Student: Which surface does the binder cover? The target is an anti-anti-sigma regulatory factor from Cyanobium gracile.

Target: MIHPSGILDEVSGRALLGEVCQALSAGEERVVIACEGITFMDSNGFSALVRCLKKVREAGHRLSLQSPGPQMKMVLEMTGTDKIFEVV

Starting binder: SEESKEKFKELMERLKELAGELDELIKELEDKEAEELVKEFKEKAKDPKNIEKAKKFFQKIFVKLVLKYPDNKELFNIFFSIVQVFIKMQQLQQ

Predicted starting complex, target first:
Amino acid sequence: MIHPSGILDEVSGRALLGEVCQALSAGEERVVIACEGITFMDSNGFSALVRCLKKVREAGHRLSLQSPGPQMKMVLEMTGTDKIFEVV
Amino acid sequence: SEESKEKFKELMERLKELAGELDELIKELEDKEAEELVKEFKEKAKDPKNIEKAKKFFQKIFVKLVLKYPDNKELFNIFFSIVQVFIKMQQLQQ
């Protein structure tokens, strides 16, 4: 389980993608991102999250977003991506 | 209230501007299917009565394109600006 915290932006998004890739290399078939610590997500952070999804799907695995905060939920709803991200 | 109506009108104008920016970018990408969806989005964004339809078209465009062009920063910036407009509109409506 991966625990990003604070603002999900270009820098922290790049780090998140690296952690996801490491989890996939370790053979994890379900990658879980614990989102409760994310206080805000900007456009670069969202781009990184989409790249995480693509990476996990290319490996034939599943990505779950656990406990997204209010701002993140609102972005997911408004974009319609709540239909492509599994939220737990 | 009259203040809320004026703010909503400003958001509609901003939405039309952003729809134009999206249209220009999509034409540069030469994605014909996306061009058709953006055309519908622009049309619905002209009239406040169609804002829910505009949101539906925007969601179709967003989902289709973010997976296809995940590295296009300009695309994500335009999309996020549109998302902020929709969020502000929702906050005004209740």

Tutor: A mostly helical face, with nonpolar target residues such as Phe46, Val50 and Met78 bordered by polar ones such as Ser43, Ser47 and Lys54. The binder meets it with helices 3 and 4 and their connecting loop. Nothing here is measured in a lab: both the structures and the effects are computed. Each round changes the binder and is compared with the baseline, the best design so far.

Student: What does Phe76→Tyr + Phe80→Tyr + Val83→Lys do?

Tutor: It is predicted to diminish binding greatly. In helix 4, both phenylalanines originally rest on target Phe46, and Val83 on target Met78. The variant has no reliable placement, so I can only suspect that hydroxyls and a charge suit this greasy patch poorly.

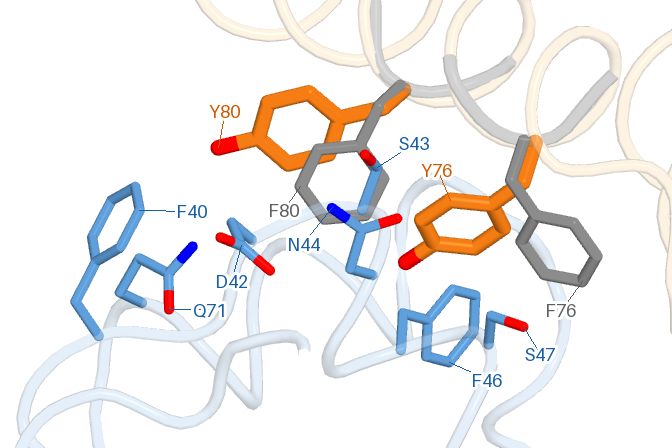
Phe76→Tyr and Phe80→Tyr, overlaid on the earlier pose near target Ser43, Phe46 and Ser47, with old side chains gray, new ones orange and target residues blue. These views use one predicted model apiece and draw its polar contacts as dashes; the text counts only contacts that most of the models share.

Student: And Phe76→Ser + Val83→Gln?

Tutor: The modelled interaction gets weaker. Ser76 hydrogen-bonds to target Ser47, and Gln83 reaches target Val75 and Thr79, but that apparently cannot replace a ring covering target Phe46 and Val50.

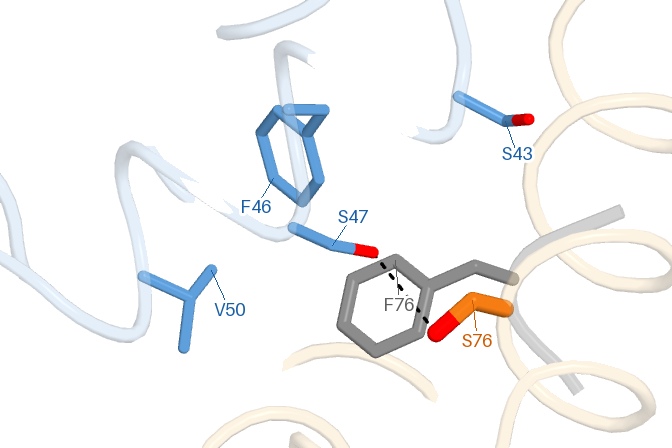
Phe76→Ser beside target Phe46, Ser47 and Val50.

Student: What about Pro70→Ser + Val83→Thr?

Tutor: The pair is computed to be favorable and becomes the baseline. In the loop, Ser70 keeps the backbone hydrogen bond to target Ser47 but leaves target Lys54, and binder Asp71 loses its salt bridge with target Arg51. Thr83, similar in size to valine, keeps target Met78 and adds Thr79, while binder Leu67 gains target Leu53. That extra packing may outweigh the losses.

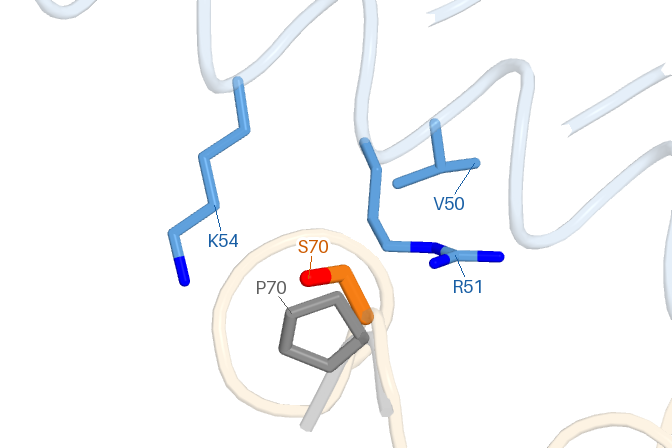
Pro70→Ser near target Val50, Arg51 and Lys54.

Student: How does Phe76→Leu + Phe80→Gln fare?

Tutor: The modelled interaction becomes much weaker. Leu76 only grazes target Ser47, and Gln80 retains just target Ser43. Neither covers target Phe46, which probably needs the broad rings.

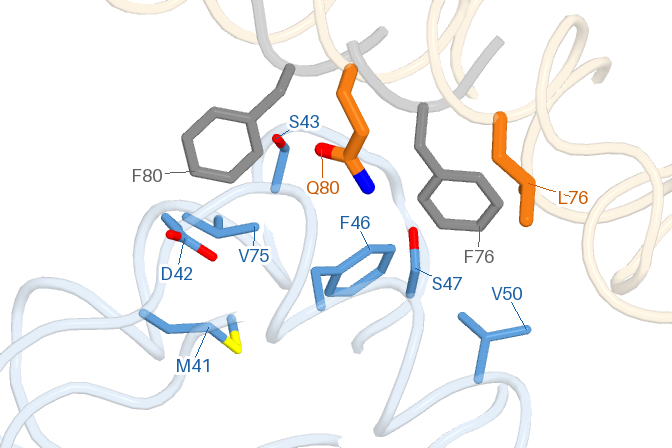
Phe76→Leu and Phe80→Gln near target Ser43, Phe46 and Ser47.

Student: In helix 3, Lys55→Arg + Leu67→Ala?

Tutor: That is predicted to diminish binding. Arg55 lies against target Met78 just as lysine does. Ala67 loses target Leu53 and the backbone hydrogen bond with target Lys54, so this shortening is the likelier cause.

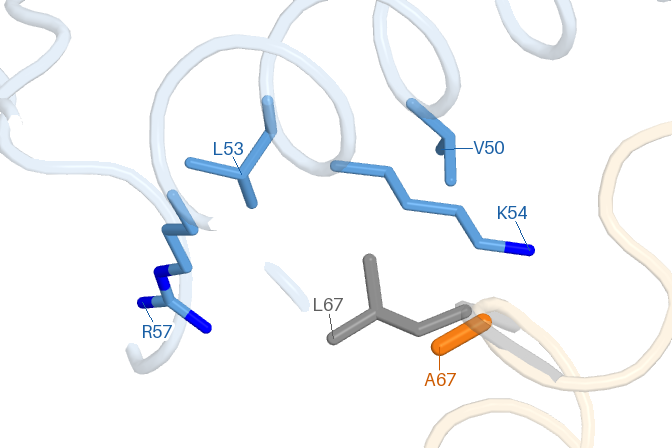
Leu67→Ala beside target Leu53 and Lys54.

Student: What happens with Phe62→Arg + Phe76→Leu?

Tutor: It is computed to be highly unfavorable, and no dependable pose emerges. In the baseline, helix 3's Phe62 sits on target Phe46, Thr79 and Thr81. Burying a charge there would probably be costly, though the ring at 76 disappears too.

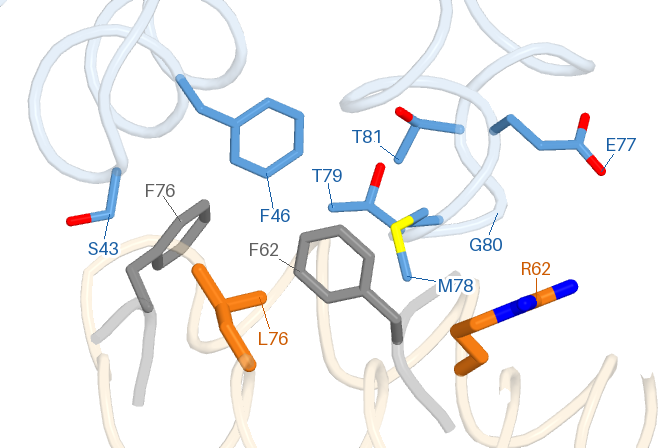
Phe62→Arg and Phe76→Leu near target Phe46, Thr79 and Thr81.

Student: And Leu67→Arg + Phe80→Ala + Phe86→Met?

Tutor: Predicted binding diminishes. Arg67 only skims target Lys54, itself positive, and Ala80 gives up target Asp42, Phe46 and Val75. Met86, in helix 4, preserves the contact with target Met78. A new salt bridge between binder Lys55 and target Glu77 apparently cannot offset the lost packing.

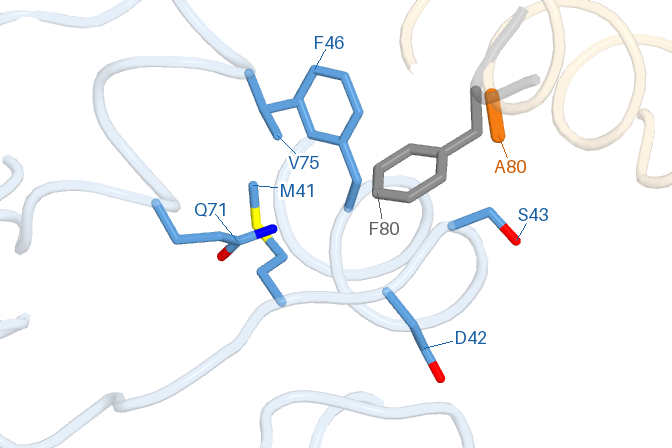
Phe80→Ala near target Asp42, Ser43, Phe46 and Val75.

Student: What of Val66→Trp + Phe76→Leu + Phe86→Trp?

Tutor: The modelled interaction weakens sharply. Trp66, in helix 3, adds target Ile84 to Val50, and Trp86 stays on target Met78. But Leu76 again abandons target Phe46 and Val50, so the tryptophans' bulk need not be the cause.

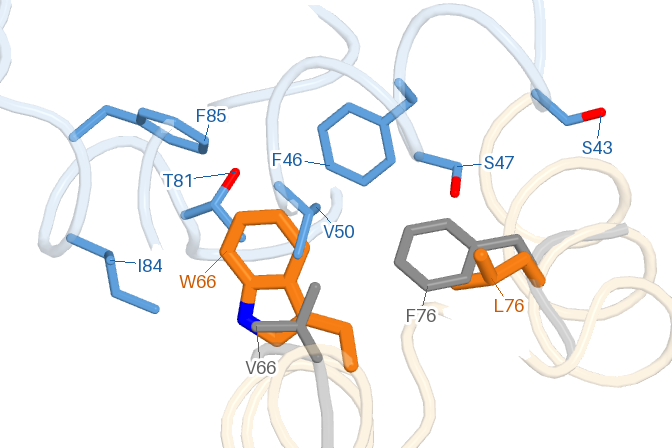
Val66→Trp and Phe76→Leu near target Phe46, Val50 and Ile84.

Student: Then Leu67→Asp + Ser70→Met + Gln84→Tyr?

Tutor: This set is computed to be unfavorable. Met70 spreads over target Val50, Arg51 and Lys54, the binder's Asp71 regains its salt bridge, and helix 4's Tyr84 brushes target Phe40 and Gln71. However, Asp67 loses target Leu53, and binder Phe76 slips off target Val50. Those nonpolar contacts may matter more.

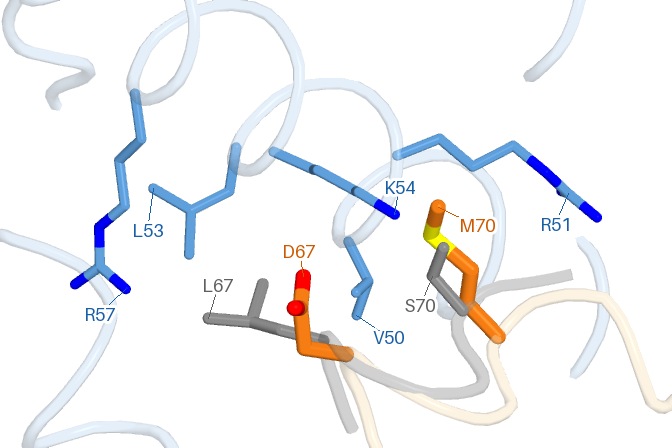
Leu67→Asp and Ser70→Met beside target Val50, Arg51, Leu53 and Lys54.

Student: How about Val66→Met + Phe86→Met + Gln90→Glu?

Tutor: Together they are predicted to boost binding, and all carry into the new baseline. Long, flexible Met66 extends from target Val50 to Thr81 and Ile84, plausibly filling space that valine leaves open. Met86 keeps target Met78, and Glu90, further along helix 4, settles against it despite the like charge of target Glu77. Binder Thr83 and Ile87 gain target Val75, while Leu67 leaves target Leu53. No single change can take the credit.

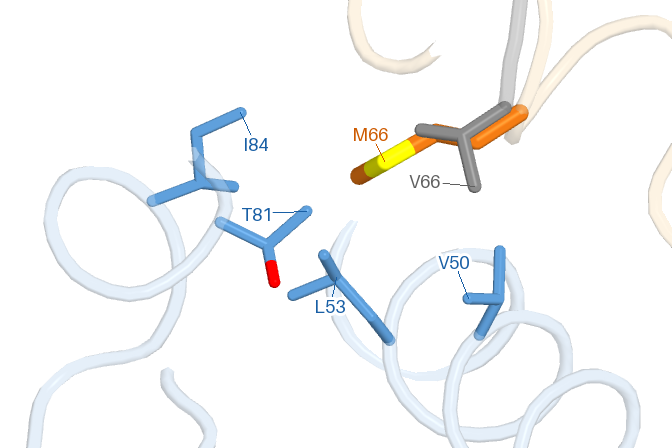
Val66→Met among target Val50, Thr81 and Ile84.

Student: What does Phe58→Leu + Asp71→Gln + Lys73→Tyr give?

Tutor: A weaker modelled interaction. Leu58, in helix 3, loses the ring's contact with target Thr79, and binder Thr83 loses target Val75 and Thr79. Gln71 leans on target Arg51, while helix 4's Tyr73 trades a salt bridge with target Glu10 for contact with Asn44. Either lost packing or lost charge pairing could be responsible.

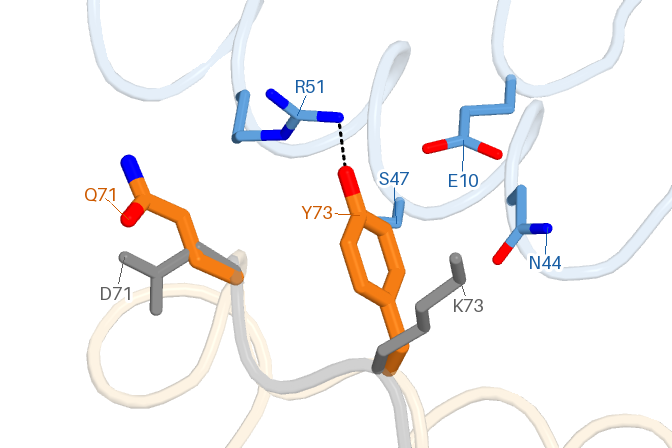
Asp71→Gln and Lys73→Tyr near target Glu10, Asn44 and Arg51.

Student: And Gln59→Lys + Asn77→Gln?

Tutor: Predicted binding is about unchanged, so the baseline stays. Lys59, in helix 3, loses the hydrogen bonds to the backbone of target Glu77 and Met78 but still lies along Met78, Thr79 and Gly80, which may suffice. Helix 4's Gln77 keeps the amide's hydrogen bond to target Ser43.

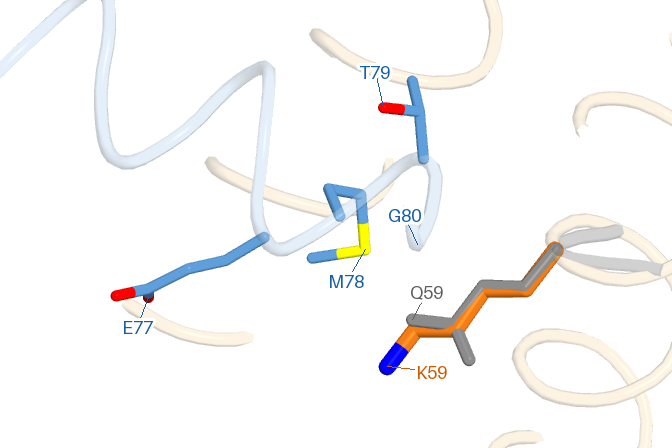
Gln59→Lys beside target Glu77, Met78, Thr79 and Gly80.

Student: What about Lys73→Ser + Met86→Leu?

Tutor: The pair is computed to be roughly neutral. Leu86 takes over on target Met78, and Ser73 drops the salt bridge with target Glu10. That bridge seems dispensable, which points to lost packing in the Tyr73 round.

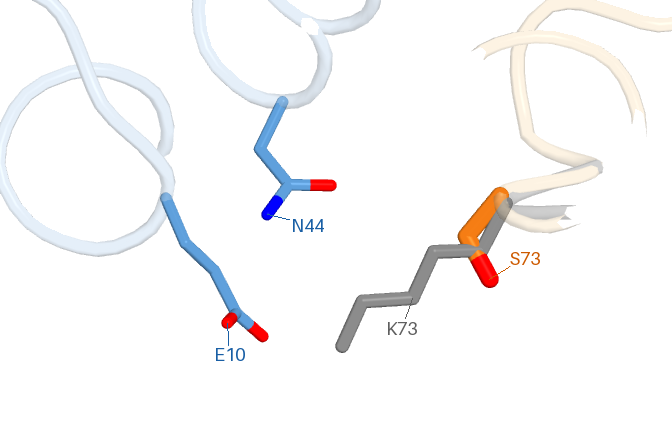
Lys73→Ser near target Glu10 and Asn44.

Student: Next, Gln59→Met + Ser70→Asn + Phe80→Tyr?

Tutor: These are predicted to diminish binding severely. Met59 packs much as Lys59 does, and Asn70 keeps the backbone bond to target Ser47. Tyr80 even adds hydrogen bonds to target Gln71 and the Met41 backbone, so the contacts don't explain the drop. One guess is that burying its hydroxyl costs more than those bonds repay.

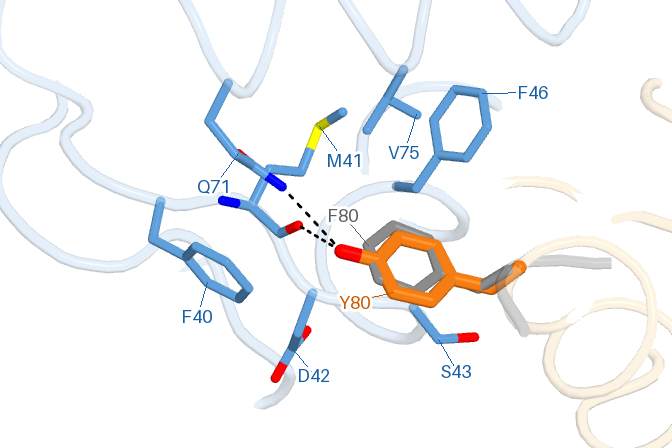
Phe80→Tyr near target Met41, Gln71 and Val75.

Student: And Gln59→Thr + Met66→Tyr + Phe76→His?

Tutor: The modelled interaction gets far weaker. Short Thr59 hardly reaches the target. Tyr66 swaps target Thr81 and Ile84 for Phe46, and His76 leaves target Phe46 and Val50. Both hydrogen-bond to target Ser47, seemingly poor compensation for the nonpolar packing.

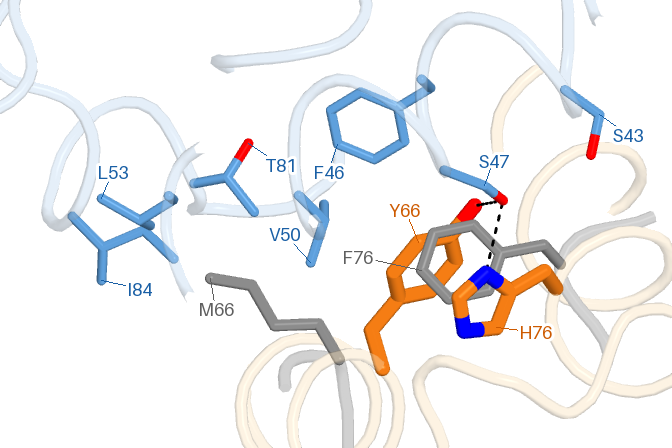
Met66→Tyr and Phe76→His near target Phe46, Ser47, Val50 and Ile84.

Student: What follows from Asp71→Glu + Asn77→Lys?

Tutor: The computed effect is negligible. The longer Glu71 rests against target Arg51, while Lys77 loses the hydrogen bond to target Ser43. These polar positions appear tolerant.

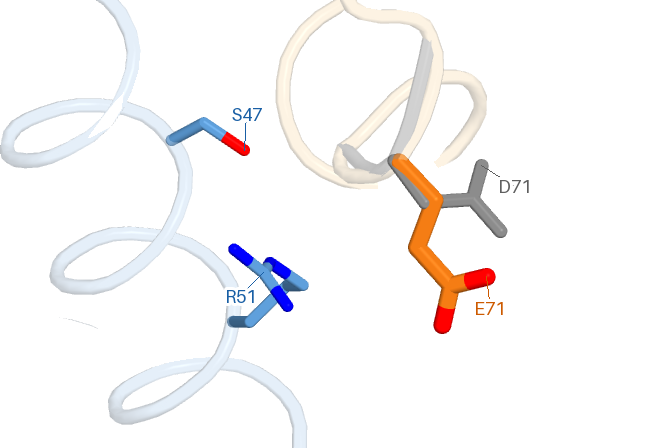
Asp71→Glu near target Ser47 and Arg51.

Student: How does Leu67→Gln + Phe80→Leu + Gln84→Leu do?

Tutor: It is computed to be unfavorable. Gln67 loses its hold on target Lys54, and Leu84 makes no lasting contact. Leu80 keeps target Asp42, Ser43 and Val75 but misses Met41, so being nonpolar may not be enough there.

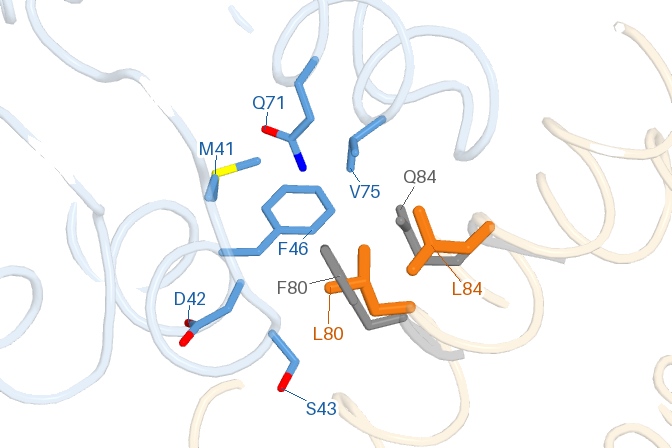
Phe80→Leu and Gln84→Leu near target Met41, Ser43 and Val75.

Student: And Phe58→His + Phe80→Glu + Ile87→Phe?

Tutor: Predicted binding diminishes steeply. His58 leaves target Thr79, and helix 4's Phe87 keeps target Met74 and Met78 but loses Val75. Glu80 holds only target Ser43, with a hydrogen bond. A carboxylate probably suits this site poorly, with target Val75 and acidic Asp42 nearby.

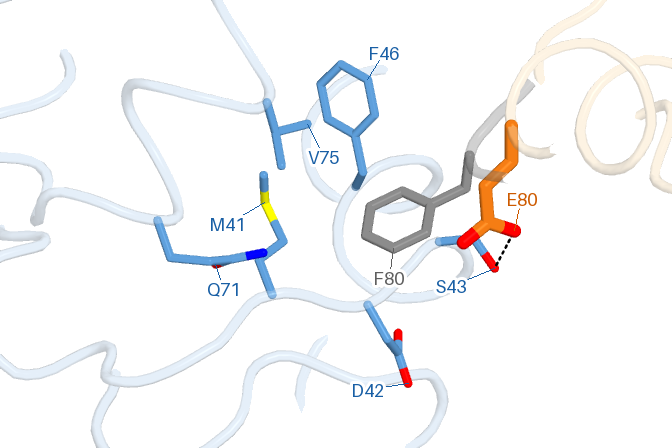
Phe80→Glu near target Asp42, Ser43 and Val75.

Student: What about Val63→Thr + Glu90→Gln + Gln91→Met?

Tutor: The modelled interaction stays much the same. Thr63, in helix 3, meets target Ile84 as valine does, and Met91 finds no steady partner. Gln90 keeps target Met78 without the like charge, suggesting that charge matters little here.

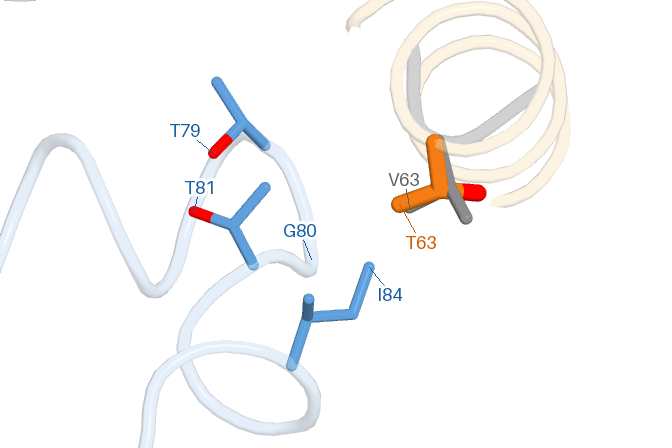
Val63→Thr near target Thr81 and Ile84.

Student: Which design is best overall?

Tutor: The one carrying Val66→Met + Pro70→Ser + Val83→Thr + Phe86→Met + Gln90→Glu. Its modelled interaction is far stronger than the starting binder's, and its interface is confidently predicted.

Final binder: SEESKEKFKELMERLKELAGELDELIKELEDKEAEELVKEFKEKAKDPKNIEKAKKFFQKIFVKLMLKYSDNKELFNIFFSITQVMIKMEQLQQ

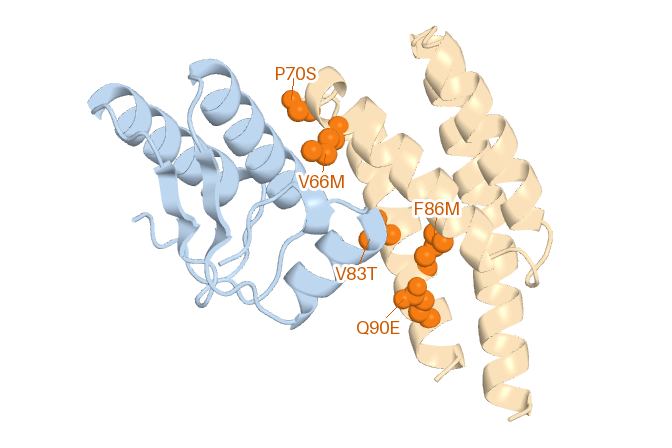
The final complex, with the target pale blue, the binder pale orange and side chains that differ from the start as orange spheres.

Student: So what does this target want from a binder?

Tutor: The predictions favor a nonpolar core, with binder Phe76 over target Phe46 and Val50, and binder Phe80 against target Met41 and Val75. Every round replacing either does worse, though always alongside other changes. They also favor keeping binder Leu67 by target Lys54 and, on thinner evidence, Phe58 and Phe62 by target Thr79.

Around that core, the favored binder has flexible Met66 reaching target Ile84, small Ser70 in the loop, compact Thr83, and methionine or leucine at 86 against target Met78. Binder positions 71, 73, 77 and 90 tolerate other polar residues. Avoid shrinking the core rings, adding hydroxyls or charges to them, or trading their packing for hydrogen bonds.